# Mutating a minibinder against a Streptomyces PGAP1-like protein

The surface covered by the binder was a patch of short helices and loops on a GPI inositol-deacylase PGAP1-like alpha/beta domain-containing protein from Streptomyces. The binder, 70 residues long, met it with its first and third helices.

Target sequence: MYLIHGYDPTIKSKGCKKWSTAAKAMKSWGWKGKFVRVGFYAIDQGTGCTVNIAPNGDADTPIRELGKQLAWDIYNRYTVRGKTVDLVGHSMGGLIARAALTGTARHEAGFPSKLYVEDAVTLGTPHRGAMSAYLCQEGRQCADMRATSSFMEWLGPALPQADQGTDWTLIASHADHVATVNTASPELSGAQHLVRYAATTGLTHGKLRTTTDGTYRMNYSNNGSPWRHIRYGAAPIRAAMNGLYWASRW

Starting binder: MTRRELFLRLLRAVLRLYQAAESGSPDARRAKEEFARLFREYEKELERSTDPDIRISLESFREVYRSIRA

In silico complex, binder last:
């Protein structure tokens, strides 16, 4: 399982330590595979990353380039050996995951020829851009996250499929004001599962990556089915792991 | 103020709301009230814009407004 954190280019960033609570919980629930915690900033060094795909990276490193480097790490570590992986991205981390599969599925130059990714889960990922990115004055990653950016145009209107298929789960919260539900769980072509926590849950942008326990009011839609409401839905990290195993339980 | 200035004021109000909500700050109620007031005041004027940045962001502003009223 790849764990890909979001935009945080500052020296105060915890880097790959951001995943410690989630990884511990998923292991206690019976996850048997490896965790690959992905770094992509120079400041991610020494923060518990399994790999740093951009050791000299900063806020100016394009998200498409990070997607390319992620694709090669997956290919070289797993796909070349006939093994599949799962991807879990938080915020911009989900855009890095989507970029890896997009460039590969389109057979774009510089991407590997194939990837095996069985499941992809995004937590608060601005698939259609984040409006807060219009306040950024610096940095390519911030510019890439604008809805009108060339990067968003390149991603296009659909979620990509890796070789042998990919099941996409988009987890959002109405209490997330950084990546609102219209961008974090949009009804894109290729999105098999949409999960939207109620505003009253208080599940903010950061809490989507860290909340492992409790039950939460949510709406969900599977494979284009009518939205269903449940009162006691799983916490975001449990819902993410459920998306990897069950694809229909939230 | 121009439509772009109204837009940027709403964006700053959303950012303050996010920061207060993430930290659990007691300022969260004030940030909600400020965003709601500015959104009610500015929505109609912003809706008239042809700027694609503003037009795309209006749906997200409406979602934030619905969310803080829940």
């Amino acid at each position: 399982m790849y764990l890909i954190h979001g935009y945080d280019p500052t020296i105060k960033s915890k880097g790959c330590k951001k995943w410690s609570t989630a990884a511990k919980a998923m292991k206690s629930w019976g996850w048997k595979g490896k965790f690959v915690r992905v770094g992509f900033y120079a400041i991610d060094q020494g923060t518990g990353c399994t790999v740093n795909i951009a050791p000299n990276g900063d806020a100016d490193t394009p998200i498409r380039e990070l997607g390319k480097q992620l694709a090669w790490d997956i290919y070289n570590r797993y796909t070349v050996r006939g093994k599949t992986v799962d991807l879990v991205g938080h915020s911009m981390g989900g855009l890095i995951a989507r970029a890896a599969l997009t460039g590969t599925a389109r057979h774009e130059a510089g991407f590997p020829s194939k990837l095996y990714v069985e499941d992809a889960v995004t937590l608060g990922t601005p698939h259609r851009g984040a409006m807060s990115a219009y306040l950024c004055q610096e940095g390519r990653q911030c510019a890439d996250m604008r809805a009108t950016s060339s990067f968003m145009e390149w991603l296009g209107p659909a979620l990509p499929q890796a070789d042998q298929g990919t099941d996409w789960t988009l987890i959002a919260s109405h209490a997330d004001h950084v990546a609102t539900v219209n961008t974090a769980s949009p009804e894109l072509s290729g999105a098999q599962h949409l999960v939207r926590y109620a505003a009253t849950t208080g599940l903010t942008h950061g809490k989507l990556r860290t909340t492992t326990d409790g039950t939460y009011r949510m709406n969900y839609s599977n494979n284009g089915s009518p939205w269903r409401h449940i009162r006691y839905g799983a916490a975001p990290i449990r819902a993410a792991m459920n998306g990897l195993y069950w694809a229909s339980r939230w | 103020m121009t439509r772009r200035e109204l837009f940027l004021r709403l964006l700053r109000a959303v950012l303050r709301l996010y920061q207060a909500a993430e930290s659990g700050s007691p300022d969260a109620r004030r940030a909600k009230e400020e965003f709601a007031r500015l959104f009610r005041e500015y929505e109609k004027e912003l809706e008239r814009s042809t700027d694609p940045d503003i037009r795309i962001s209006l749906e997200s502003f409406r979602e934030v407004y619905r969310s803080i009223r829940a």

On the target, Met131, Tyr134 and Leu135 formed a hydrophobic area, flanked by Ala147 and Thr148. A more polar stretch ran from His174 to Asn182, with Thr204 to Gly206 nearby.

All structures, and all verdicts on whether binding rose, fell or held, came from computation rather than measurement. Each trial was compared with the baseline, the best design up to that point.

## Trial 1: Ala21Lys

When Ala21Lys was applied, predicted binding weakened. In the binder's first helix, alanine had only grazed target Thr204, and lysine merely brushed target His177 instead. The long, charged chain found no firm partner, though such faint contacts did not explain the loss. The baseline stood.

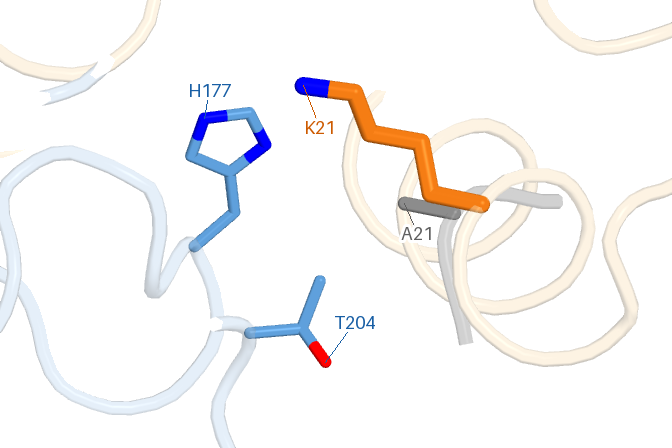
Ala21Lys near target His177 and Thr204, with the old side chain gray, the new one orange and target residues blue, as in all close-ups. In every panel, a dashed line is a polar contact in that particular model; a bond that most other predictions lack is treated as absent in the text.

## Trial 2: Leu15Thr and Glu59Arg

Together, Leu15Thr and Glu59Arg pushed predicted binding downward, and both were dropped. Binder Leu15 had rested against target Leu135, which the shorter, more polar threonine hardly reached. On the third helix, arginine largely lost the glutamate's contact with target Asn182, although binder Glu63 gained backbone hydrogen bonds to target Val181 and Asn182. Either mutation could have been responsible.

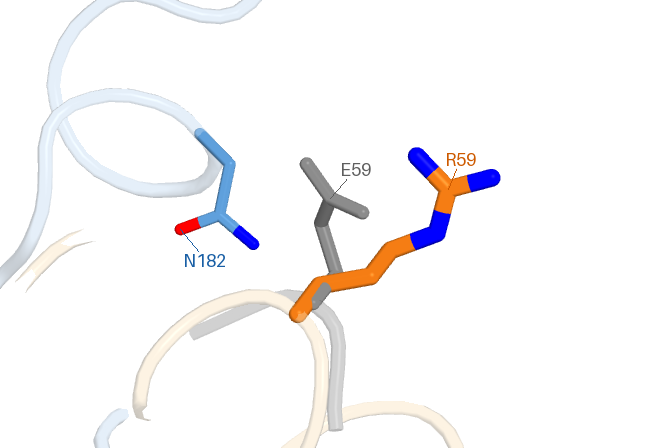
Glu59Arg beside target Asn182.

## Trial 3: Arg12Glu

Arg12Glu appeared highly detrimental to modelled binding and was discarded. The binder's arginine had lain against target Leu135, whereas glutamate scarcely touched it. Arginine's long hydrocarbon stem can cover a hydrophobic neighbour, so the shorter chain probably gave up useful packing. The charge reversal may also have mattered.

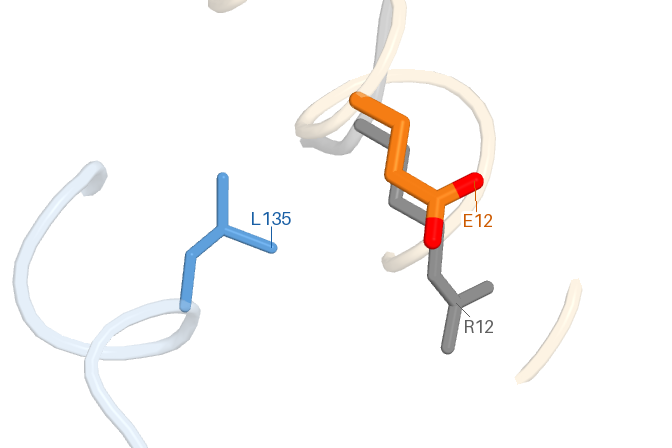
Arg12Glu beside target Leu135.

## Trial 4: Tyr18Phe, Glu22Thr, Ser60Tyr and Glu63Leu

Introduced into this binder, Tyr18Phe, Glu22Thr, Ser60Tyr and Glu63Leu were a major predicted setback, and none was kept. The variant could not be placed reliably on the target, so its contacts were unknown.

In the baseline, binder Tyr18 had leaned on target Val178 and His205. The other replaced residues had made hydrogen bonds: Glu22 to target Thr204 and the Gly206 backbone, Ser60 to target Thr180 and Asn182, and Glu63 to target His174. Disturbing so much polar chemistry at once plausibly undid the fit.

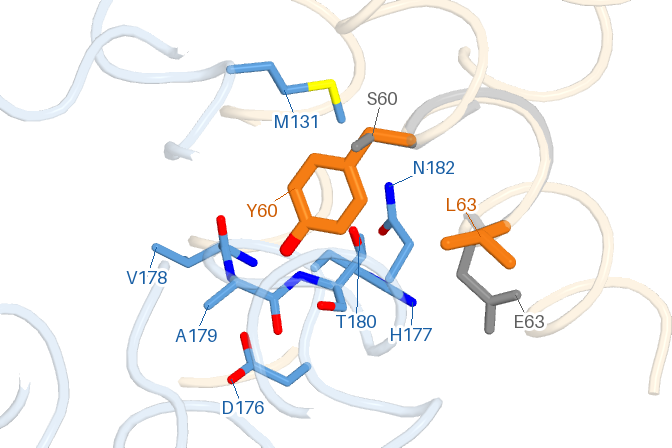
Ser60Tyr and Glu63Leu, laid onto the earlier design's pose, with target Met131, His177, Thr180, Asn182 and neighbours.

## Trial 5: Leu11Ile and Phe61Leu

Adding Leu11Ile and Phe61Leu to the binder was expected to make binding tighter. Isoleucine kept the leucine's contacts with target Met131 and Leu135 and also reached Tyr134. At position 61, leucine met target Met131 as phenylalanine had. Binder Leu8 and Val14 gained contact with target Tyr134 and His177, respectively, while binder Glu59 drew away from target Asn182.

The reshaped hydrophobic face seemed to fit more closely, though neither mutation could be credited separately. The pair entered the baseline.

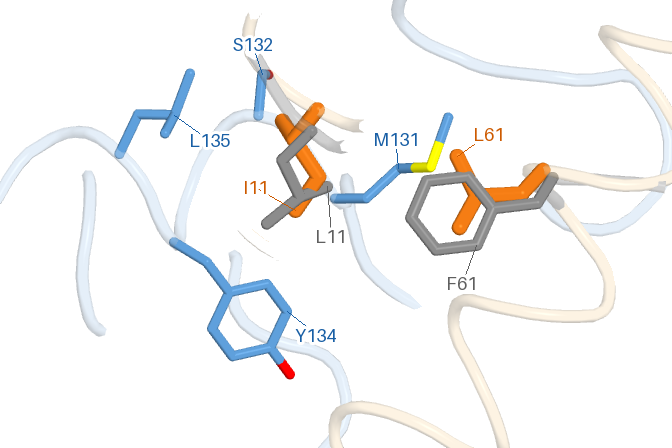
Leu11Ile and Phe61Leu with target Met131, Ser132, Tyr134 and Leu135.

## Trial 6: Ser57Val and Ser60Gln

When Ser57Val and Ser60Gln were applied, computed binding persisted essentially unchanged. Valine settled against target Met131 and Tyr134, which Ser57 had only skimmed. Glutamine gave up Ser60's packing and its hydrogen bonds to target Thr180 and Asn182, bonding instead to the target's Gly129 backbone. Gains and losses may have cancelled, and the baseline stayed as it was.

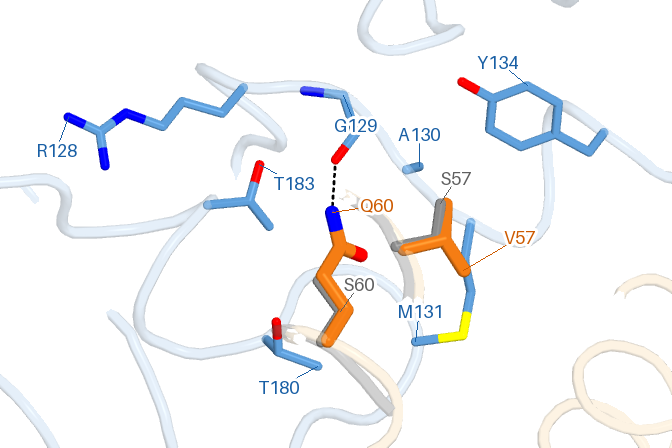
Ser60Gln and Ser57Val with target Gly129, Met131, Tyr134, Thr180 and neighbours.

## Trial 7: Leu17Val

Basically, Leu17Val left predicted binding where it was. The binder's leucine had sat against target His177, and the shorter valine only just reached it. That contact evidently contributed little, perhaps because binder Val14 and Val64 also bordered the histidine. Leucine was retained.

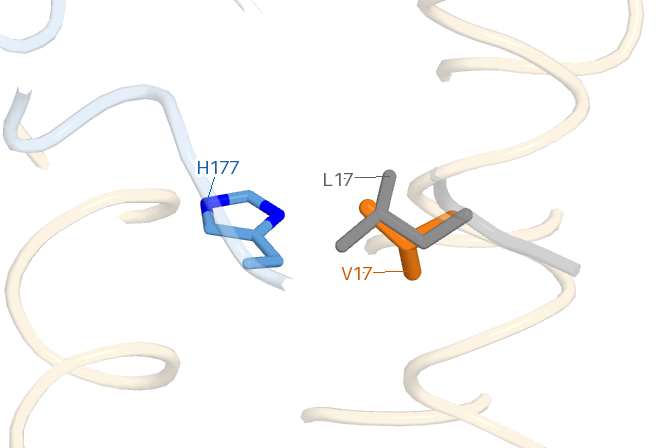
Leu17Val beside target His177.

## Trial 8: Leu15Met

Leu15Met appeared beneficial to modelled binding and joined the baseline. Methionine touched the same target residues as leucine, Ser132 and Leu135, so no new partner explained the gain. Its flexible, unbranched chain may have followed this surface more closely while staying hydrophobic.

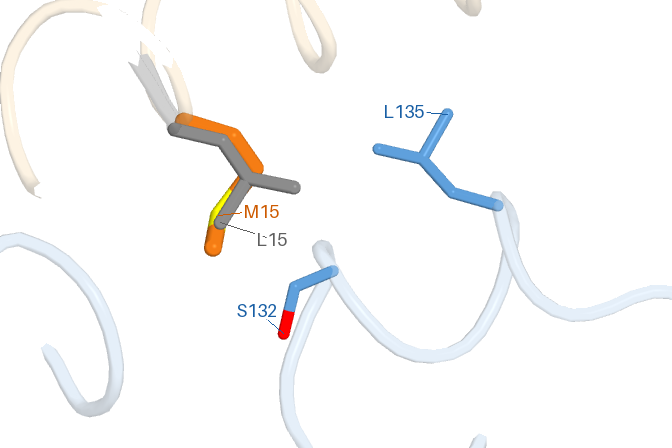
Leu15Met with target Ser132 and Leu135.

## Trial 9: Glu63Asp

Introduced into this binder, Glu63Asp was a setback for predicted binding. Glutamate had hydrogen-bonded to target His174 and lain against Thr180 and Val181. Aspartate, with the same charge but one carbon fewer, kept only the Thr180 contact. In this setting it seemed too short for the old partners and found no replacement, so the baseline kept glutamate.

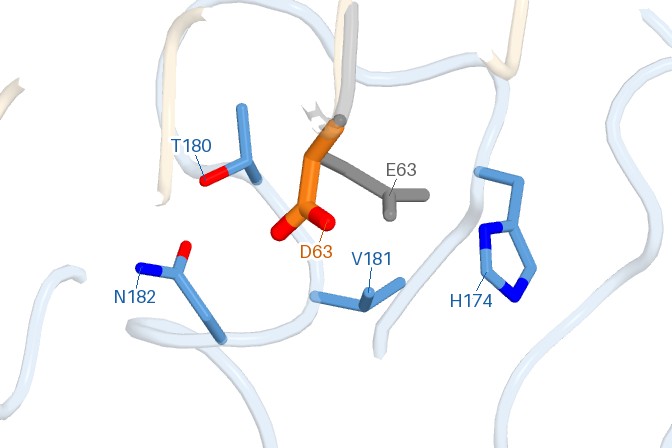
Glu63Asp with target His174, Thr180, Val181 and Asn182.

## Trial 10: Glu59His

Adding Glu59His to the binder made little difference to expected binding, and it was not adopted. Histidine had only a glancing contact with target Asn182, which glutamate had rested against. Binder Glu63 also lost its hydrogen bond to target His174, suggesting that this bond alone did not account for the previous trial's decline.

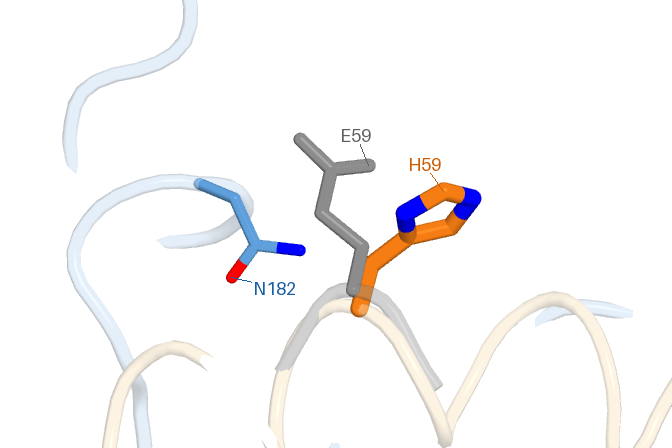
Glu59His beside target Asn182.

## Trial 11: Ser60Thr

When Ser60Thr was applied, predicted binding weakened sharply. Threonine still lay against target Met131 and Thr180 but lost the serine's hydrogen bonds to Thr180 and Asn182. Binder Glu63 took over those partners, leaving target His174 and Val181.

A methyl group branching close to the backbone may have turned the hydroxyl away. Unlike glutamine, threonine made no substitute bond. Serine stayed.

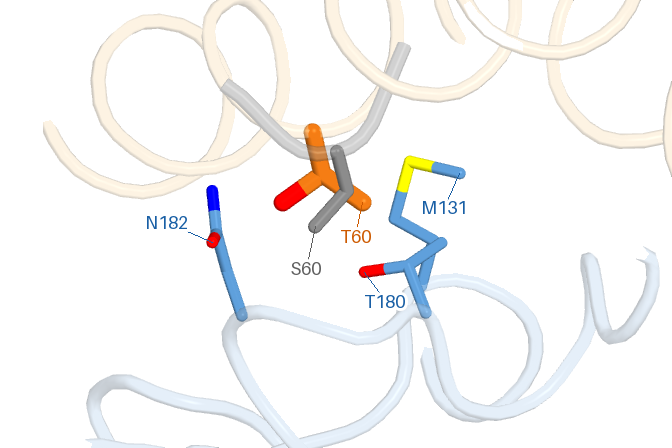
Ser60Thr with target Met131, Thr180 and Asn182.

## Trial 12: Phe7Leu

Phe7Leu moved computed binding basically nowhere and was set aside. The binder's phenylalanine had touched target Tyr134, while leucine made no lasting contact with the target. Binder Met15 also slipped off target Leu135, and Glu63 lost its bond to target His174. An aromatic ring at position 7 seemed dispensable, but the contacts did not explain why these losses cost so little.

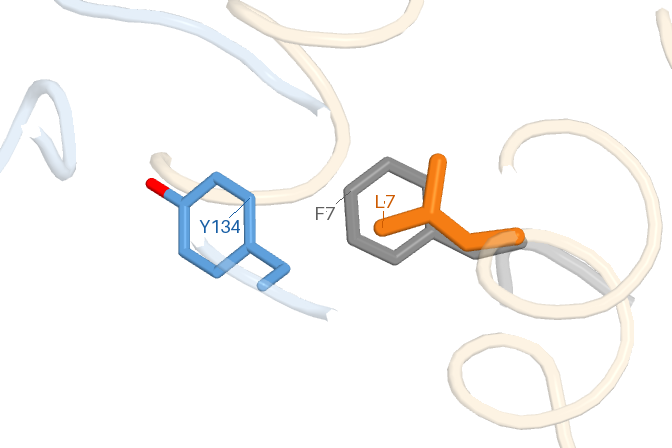
Phe7Leu beside target Tyr134.

## Trial 13: Phe7Met, Tyr18Ala, Ser60Gln and Glu63Asp

As a group, Phe7Met, Tyr18Ala, Ser60Gln and Glu63Asp appeared beneficial to predicted binding, and all were carried forward. Methionine preserved the contact with target Tyr134. Alanine surrendered the tyrosine's packing against target Val178 and His205, while binder Glu22 gained a hydrogen bond to the His205 backbone.

On the third helix, Gln60 lay against target Met131 and bonded to the backbone of Gly129 and Met131. Asp63 left the glutamate's partners and bonded to target Asn182, previously held by Ser60. Binder Ser67 lost its bond to target His177.

Aspartate had been unfavourable alone, so its effect seemed to depend on context. Moving position 60 to new partners may have freed target Asn182 for it, although no variant isolated that pairing.

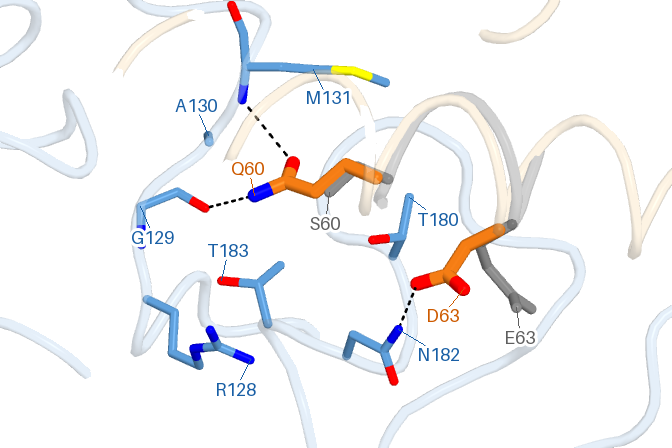
Ser60Gln and Glu63Asp with target Gly129, Met131, Thr180, Asn182 and neighbours.

## Trial 14: Gln60Arg and Leu61Val

Introduced together, Gln60Arg and Leu61Val were a severe setback for predicted binding, leaving no trustworthy bound arrangement. Both original residues had touched target Met131, and glutamine had bonded to the target backbone. Arginine might have been too bulky or repelled by target Arg128, and valine too short to reach Met131. The baseline was unchanged.

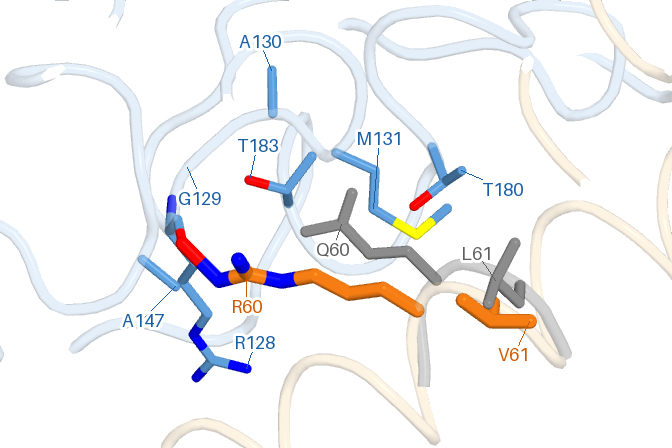
Gln60Arg and Leu61Val with target Arg128, Gly129, Met131 and neighbours.

## Trial 15: Leu8Phe and Ile11Tyr

Adding Leu8Phe and Ile11Tyr to the binder was expected to make binding weaker, and neither was kept. Phenylalanine held the leucine's contact with target Tyr134 but lost Leu135. Tyrosine met target Met131, Tyr134 and Leu135, as isoleucine had. However, binder Met7 parted from target Tyr134, and Gln60 lost its bond to the target's Met131 backbone. Despite new contacts at binder Ala18 and Asp63, the larger rings may have crowded their neighbours.

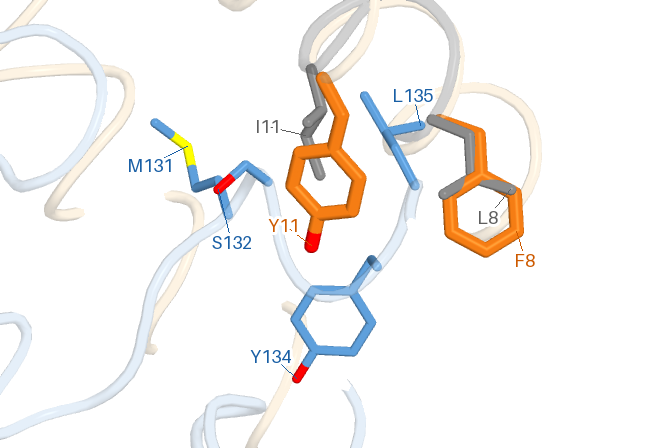
Ile11Tyr and Leu8Phe with target Met131, Ser132, Tyr134 and Leu135.

## Trial 16: Met15Arg, Leu17Phe, Ser57Asp and Ser67Gly

When Met15Arg, Leu17Phe, Ser57Asp and Ser67Gly were applied, modelled binding fell steeply. Arginine left target Ser132 and Leu135 for Tyr134, bonding to its backbone, while phenylalanine kept the contact with target His177. Aspartate pressed a charge against target Met131, which serine had hardly touched. Glycine lost the serine's bond to the target's His174 backbone. Binder Met7 and Val14 also lost their target contacts.

Charges on the hydrophobic area and a helix-loosening glycine were all plausible causes. The set was discarded.

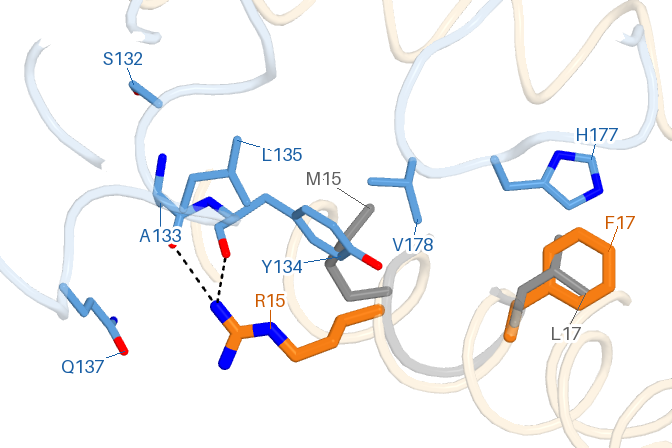
Met15Arg and Leu17Phe with target Ser132, Tyr134, Leu135, His177 and neighbours.

## Trial 17: Leu61Asp

Leu61Asp drove predicted binding far downward, and the variant had no dependable position on the target. The binder's leucine had rested against target Met131. Burying a carboxylate there would mean stripping away its water without offering a polar partner, which probably explained the result. Leucine remained.

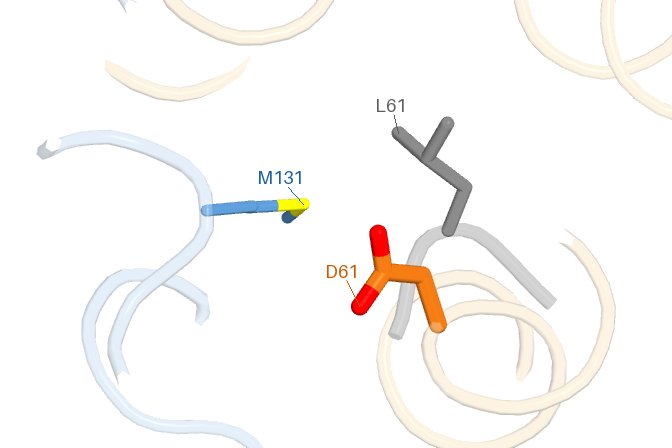
Leu61Asp, laid onto the earlier design's pose, beside target Met131.

## Trial 18: Pro52Asp and Ile56Met

Pro52Asp and Ile56Met appeared inconsequential for computed binding and were not retained. Aspartate loosened the proline's contact with target Thr148, methionine replaced isoleucine against target Ala147, and binder Asp63 gained a hydrogen bond to target Thr180. This edge of the interface seemed tolerant, unless opposing effects cancelled.

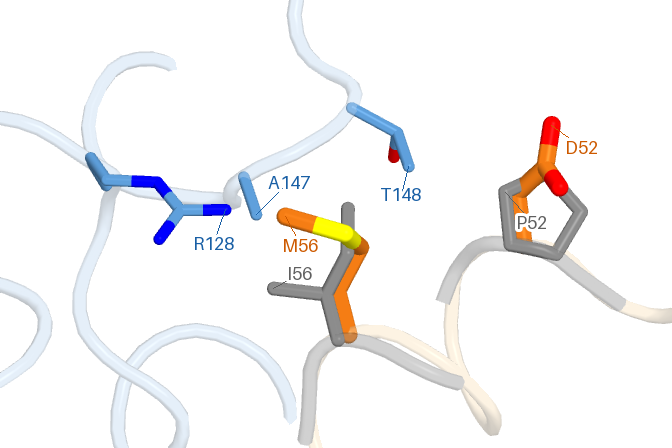
Ile56Met and Pro52Asp with target Arg128, Ala147 and Thr148.

## The final design

The best design came from trial 13 and was predicted to bind far better than the start, with a confidently modelled interface. It carried Phe7Met, Leu11Ile, Leu15Met, Tyr18Ala, Ser60Gln, Phe61Leu and Glu63Asp.

Final binder: MTRRELMLRLIRAVMRLAQAAESGSPDARRAKEEFARLFREYEKELERSTDPDIRISLEQLRDVYRSIRA

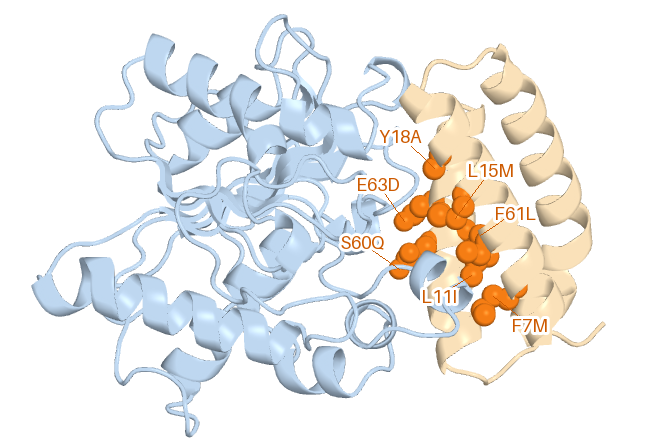
The final complex, with the target pale blue, the binder pale orange and side chains that differ from the start as orange spheres.

## What this target wants from a binder

The predictions favoured nonaromatic hydrophobic side chains over target Met131, Tyr134 and Leu135: the binder's Leu8, Ile11, Val14, Met15 and Leu61, with the long stem of Arg12 alongside. Binder positions 7 and 17 tolerated shorter replacements.

Around that core, they favoured polar groups of the right reach, notably binder Gln60 bonding to the target's Gly129 and Met131 backbone, combined with Asp63 at target Asn182. The final model also held hydrogen bonds from binder Glu22 to target Thr204 through Gly206, Asp53 to target Tyr134 and Thr148, and Ser67 to the target's His174 backbone. Binder Glu59 formed a salt bridge with target Arg128. These contacts were not tested individually in that design.

As single changes to the binder, the predictions disfavoured acids at positions 12 and 61, lysine at 21, threonine at 60, and aspartate at 63 while serine occupied 60. With less certainty, because they came in groups, they also argued against aromatic rings at 8 and 11, polar residues at 15, and tyrosine or arginine at 60.